Researcher: The target is a DUF2487 family protein from Shimazuella: MRLLEKKETNWSTIAPYLDTLLLPVYHYQMVQKELYLEEASLIEYITEELEKRLIGRMLLLPAYSMIGNDYKLLQCMVDNAKKELVHSGFHYTFLVILEGNWEENSLNTPFHLLTVKKEAEKEMELERLYEEVLQIWQSA

The starting nanobody, numbered sequentially along its chain, is: EVQLVESGGGQVETGGSLRLSCQASGSLSELYNMAWFRQRPGKEREFVATIFIKIDITTYGSSVKGRFTISRDNAKSTVYLQMNSLKPEDTAVYYCYAYRSGNESWGQGTQVTVSS

Modeller: All structures and binding effects here are computed predictions, not measurements.

Researcher: Is binder variant Y32L/S101R, in CDR1 and CDR3, a predicted improvement? The starting design has no reliable pose, so the old contacts are unknown.

Modeller: No, a predicted regression. The variant also lacks a dependable pose, so contacts cannot explain why.

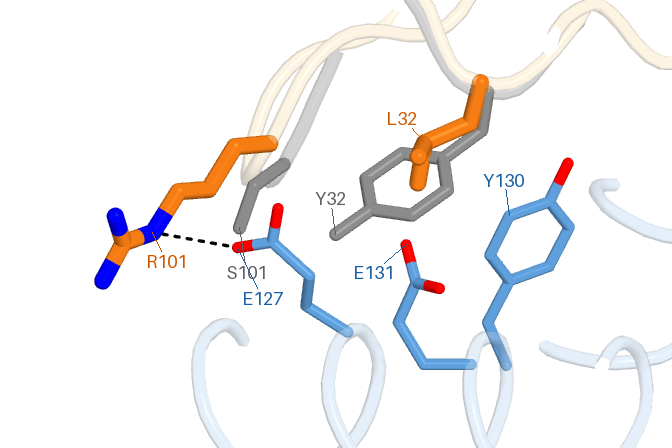
Y32L/S101R near target E127, Y130 and E131, with the old binder laid onto the new pose, old side chains gray, new ones orange and target residues blue. These views use one predicted model apiece and draw its polar contacts as dashes; the description keeps to bonds found in a majority of the models.

Researcher: How does predicted affinity change with T50N/F52S, at CDR2 positions whose contacts are likewise unknown?

Modeller: It falls. Again, no trustworthy pose emerges to suggest a reason, and the starting design remains the parent sequence.

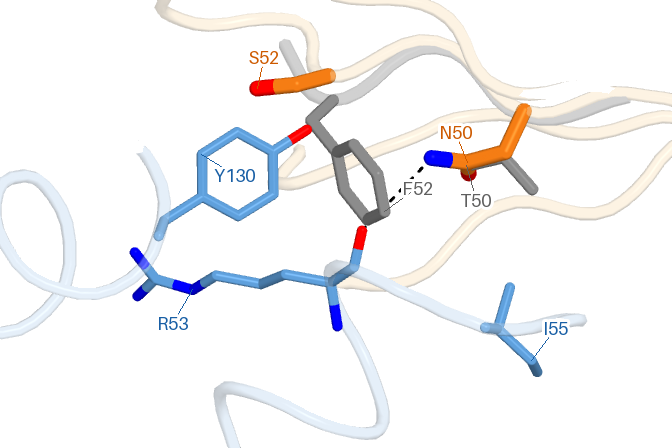
T50N/F52S near target R53, I55 and Y130, with the old binder laid onto the new pose.

Researcher: Rate F52L/I57Y, also in CDR2 with no known prior contacts: helps, hurts, or neutral?

Modeller: It helps greatly in the prediction and becomes the parent sequence. A credible pose appears: L52 rests against target L54, while Y57 lies against target R57 and hydrogen-bonds to the backbone of target Y17. Leucine plausibly supplies hydrophobic fit, and tyrosine both a flat face and a polar tip, but neither mutation can be credited alone.

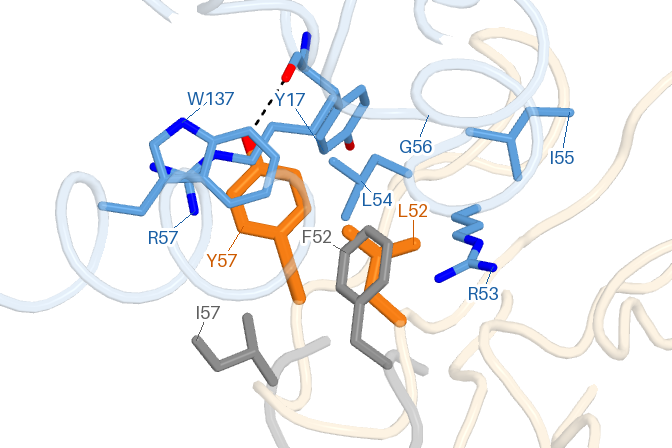
F52L/I57Y with target Y17, L54, R57 and W137.

Researcher: Binder Y32 hydrogen-bonds to target R53 and E127 and packs against R53 and Y130. In CDR2, K54 forms a salt bridge with target E131 and touches L134. Is Y32D/K54W expected to engage the target more strongly?

Modeller: No, far less strongly, by prediction. The pose becomes uncertain. Losing the tyrosine's contacts, the salt bridge or both could be responsible.

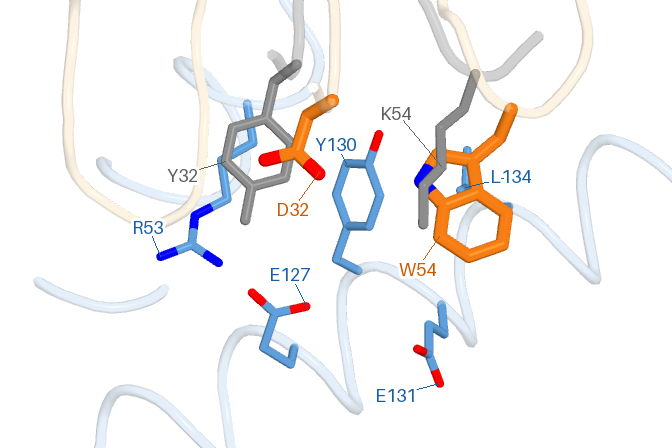
Y32D/K54W with target R53, E127, Y130, E131 and L134.

Researcher: Y32L alone replaces that same tyrosine. Claim: it and the parent sequence are predicted to bind about equally. True or false?

Modeller: False; predicted binding is far worse, with no settled pose. Leucine offers neither an aromatic ring nor a hydroxyl, suggesting that hydrophobicity alone is insufficient here.

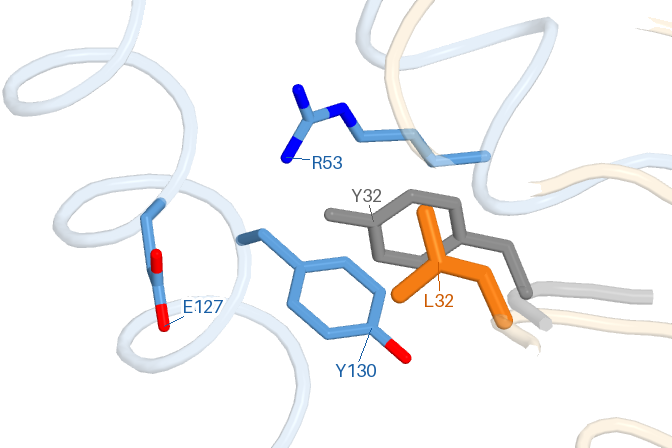
Y32L with target R53, E127 and Y130.

Researcher: In CDR1, N33 hydrogen-bonds to the backbone of target K52 and R53 and touches target I55. Does N33D improve modelled binding?

Modeller: No, it is a large predicted regression. D33 still touches target I55 but loses the backbone bonds, and new hydrogen bonds from binder S101 to target R53 and E123 do not compensate. Asparagine's amide can donate hydrogen bonds to backbone carbonyls, whereas charged aspartate cannot, which probably explains the loss.

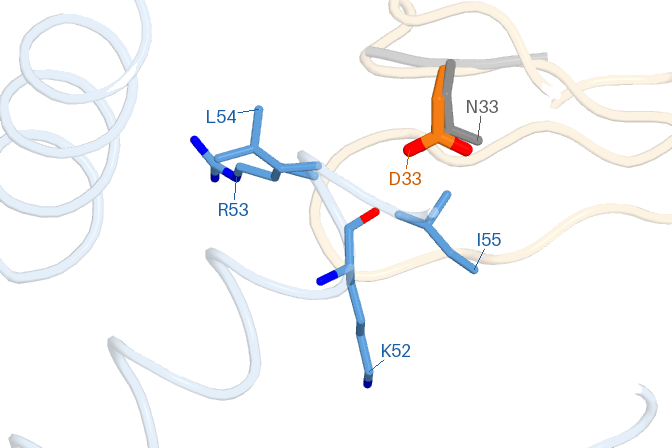
N33D with target K52, R53, L54 and I55.

Researcher: The binder's own I55, in CDR2, sits against target L134 and W137. What does I55F do to predicted affinity?

Modeller: It falls sharply. The pose shifts, and F55 meets target Y130, E131 and L134 but leaves W137. Binder K54 gains a salt bridge to target E127 but loses L134, and binder Y57 loses its backbone bond. The larger ring seems unable to fit where isoleucine does.

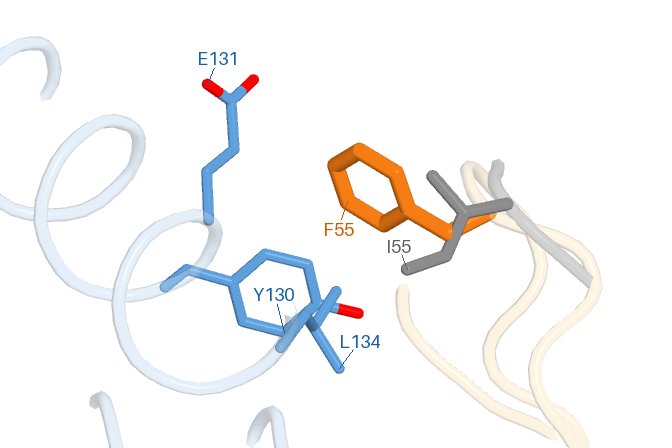
I55F near target Y130, E131 and L134, with the old binder laid onto the new pose.

Researcher: Y32R replaces the tyrosine contacting target R53, E127 and Y130. Helps, hurts, or neutral?

Modeller: It hurts predicted binding severely, leaving no reliable pose. Arginine could in principle pair with target E127, but it may be repelled by R53, and it lacks the aromatic ring.

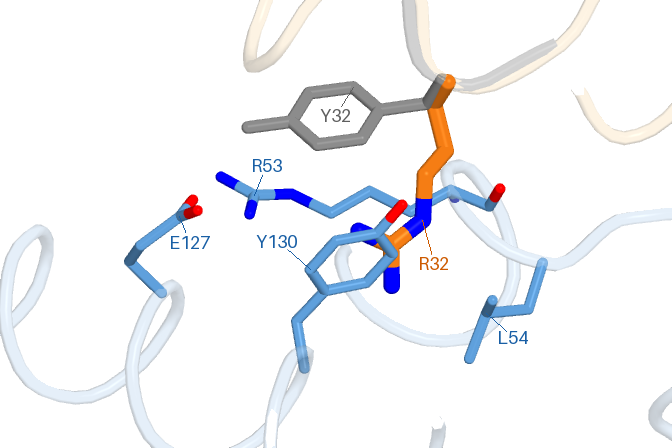
Y32R near target R53, L54, E127 and Y130, with the variant laid onto the earlier pose.

Researcher: Binder N33 holds the target backbone, while Y99 in CDR3 hydrogen-bonds to target E49 and leans on K52 and R53. Should N33L/Y99T engage more strongly in the model?

Modeller: No, predicted engagement is far weaker, and the placement is uncertain. Leucine cannot make the amide's hydrogen bonds, and threonine lacks tyrosine's reach. Either could account for it.

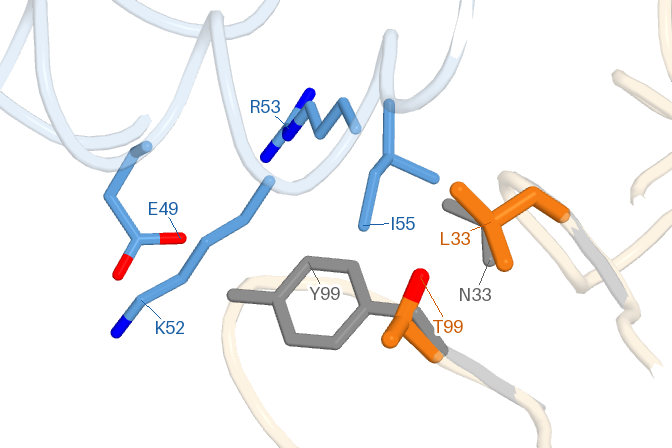
N33L/Y99T near target E49, K52, R53 and I55, with the variant laid onto the earlier pose.

Researcher: Binder Y32 bonds to target R53 and E127. T59, in CDR2, touches target Y17 and G56 and hydrogen-bonds to the G56 backbone. True or false: Y32F/T59I leaves predicted binding about equal?

Modeller: False; it is predicted to be far worse. F32 still packs against target R53 and Y130, and I59 against target Y17, G56 and R57, but both positions lose their hydrogen bonds, as does binder Y57. The missing hydroxyls are the likely cause, though their shares cannot be separated.

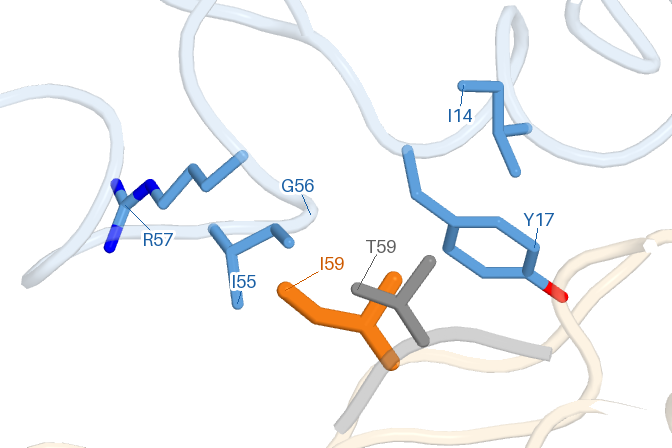
T59I with target I14, Y17, I55, G56 and R57.

Researcher: Is Y99W, replacing the tyrosine that meets target E49, K52 and R53, a predicted improvement?

Modeller: No, a predicted regression. W99 keeps the packing against target K52 and R53 but loses the hydrogen bond to E49. Tyrosine's hydroxyl appears more useful here than a larger ring.

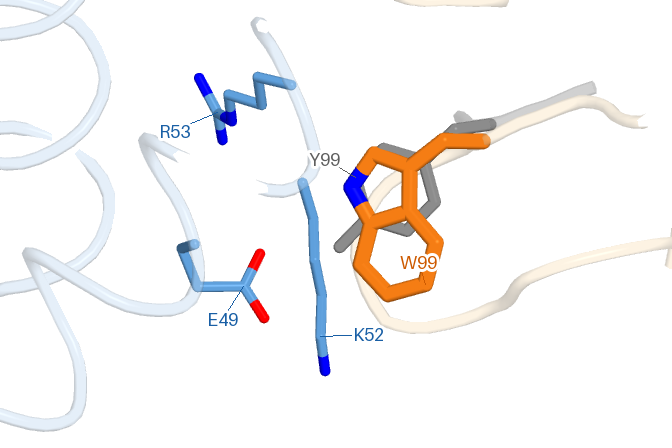
Y99W with target E49, K52 and R53.

Researcher: How does predicted affinity respond to T59S, at the threonine that touches target Y17 and bonds to G56?

Modeller: It rises, and T59S joins the parent sequence. S59 keeps the backbone bond with less packing of its own. Binder F37 and F47 gain contact with target I55 and G56 respectively, and binder T50 bonds to the backbone of target I55. Binder Y57 and Y60 lose their contacts with target Y17. The smaller side chain may let neighbors settle closer while preserving the hydroxyl.

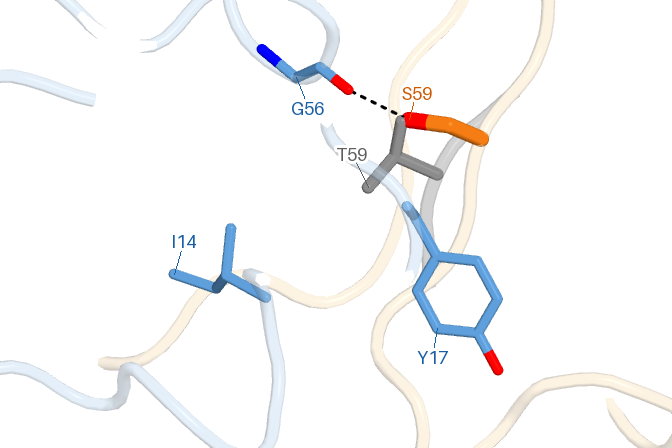
T59S with target I14, Y17 and G56.

Researcher: Binder L52 now nestles against target L54, R57 and W137, and binder Y57 against R57. Does L52N/Y57L help, hurt, or stay neutral?

Modeller: It hurts predicted binding greatly, and no convincing pose remains. Asparagine probably suits the largely hydrophobic patch poorly, and leucine lacks a flat face for the arginine, but their effects are not isolated.

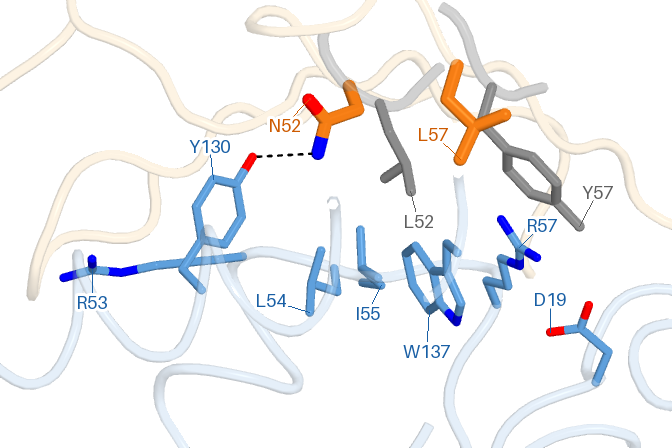
L52N/Y57L with target L54, R57, W137 and surrounding residues.

Researcher: Binder Y57 lies against target R57, while S101 only grazes target R53 and E123. Is Y57H/S101Y expected to engage more strongly?

Modeller: No, less strongly in the prediction. H57 retains contact with target R57, and Y101 hydrogen-bonds to target Y45 and E123, while binder T50 loses its backbone bond. Given the added bonds, the contacts do not clearly explain the decline.

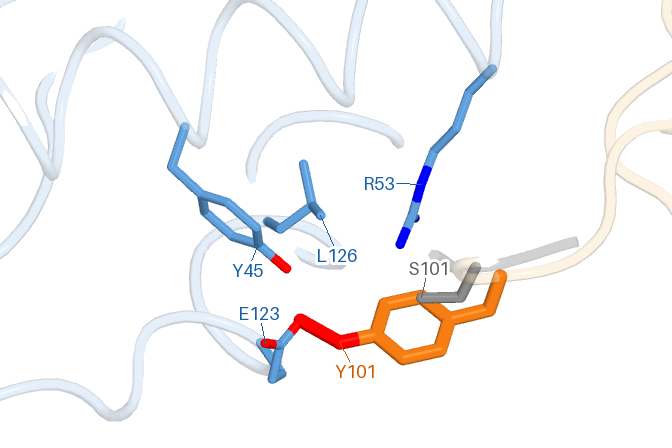
S101Y with target Y45, R53, E123 and L126.

Researcher: Binder K54 pairs with target E131 and touches L134, while T58, also in CDR2, has no lasting contact. True or false: K54R/T58K and the parent sequence have about equal predicted affinity?

Modeller: False; the variant is predicted to bind better, and both mutations are kept. R54 preserves the salt bridge and packing, and K58 just brushes target Y17. Binder Y57 and Y60 regain their contacts with Y17, and binder S59 packs against target G56, while binder T50 loses its backbone bond and its G56 contact. Arginine's broader charged group may suit the glutamate, but either mutation could drive the gain.

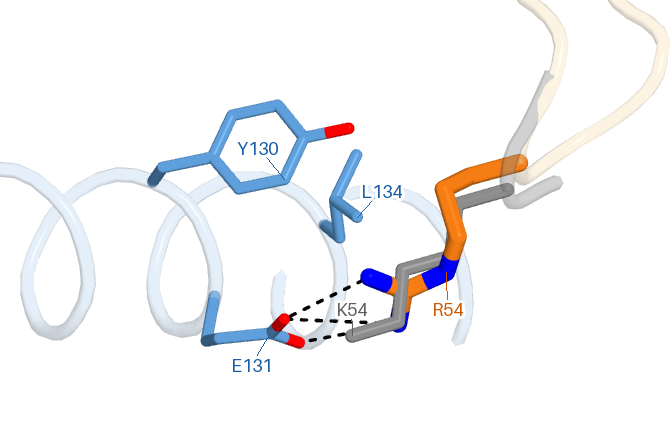
K54R with target Y130, E131 and L134.

Researcher: Which design is best overall?

Modeller: F52L/K54R/I57Y/T58K/T59S, which has a confidently modelled interface and is predicted to bind far better than the start: EVQLVESGGGQVETGGSLRLSCQASGSLSELYNMAWFRQRPGKEREFVATILIRIDYKSYGSSVKGRFTISRDNAKSTVYLQMNSLKPEDTAVYYCYAYRSGNESWGQGTQVTVSS

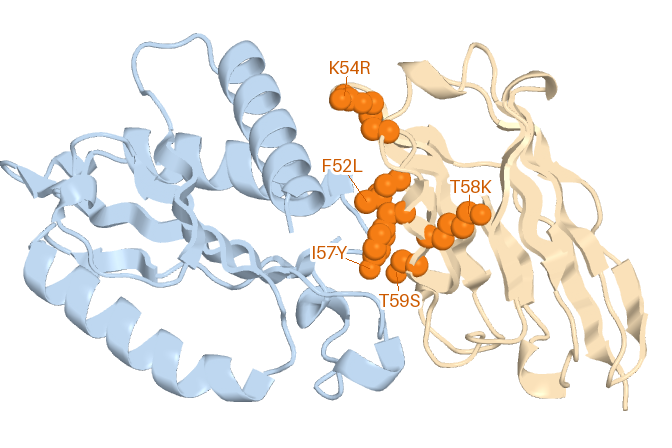
The final complex, with the target pale blue, the binder pale orange and side chains that differ from the start as orange spheres.

Researcher: What does this target want from a binder?

Modeller: The predictions favor well-placed hydrogen bonds around snug hydrophobic packing. On the binder, that means tyrosine at 32 for target R53, E127 and Y130, a neutral amide at 33 for the backbone of target K52 and R53, and tyrosine at 99 for target E49.

In CDR2, they favor leucine at 52 for target L54, a positive side chain at 54 for target E131, isoleucine at 55 for target L134 and W137, tyrosine at 57 for target Y17 and R57, and a small hydroxyl-bearing residue at 59 for target G56. The framework contributes too: F37 and F47 cover target I55 and G56, while Y60, S62 and K65 meet the target around T13, P16 and Y17.

They disfavor replacing binder Y32, removing hydrogen-bond donors, enlarging binder positions 55 or 99, and giving up L52 and Y57 together.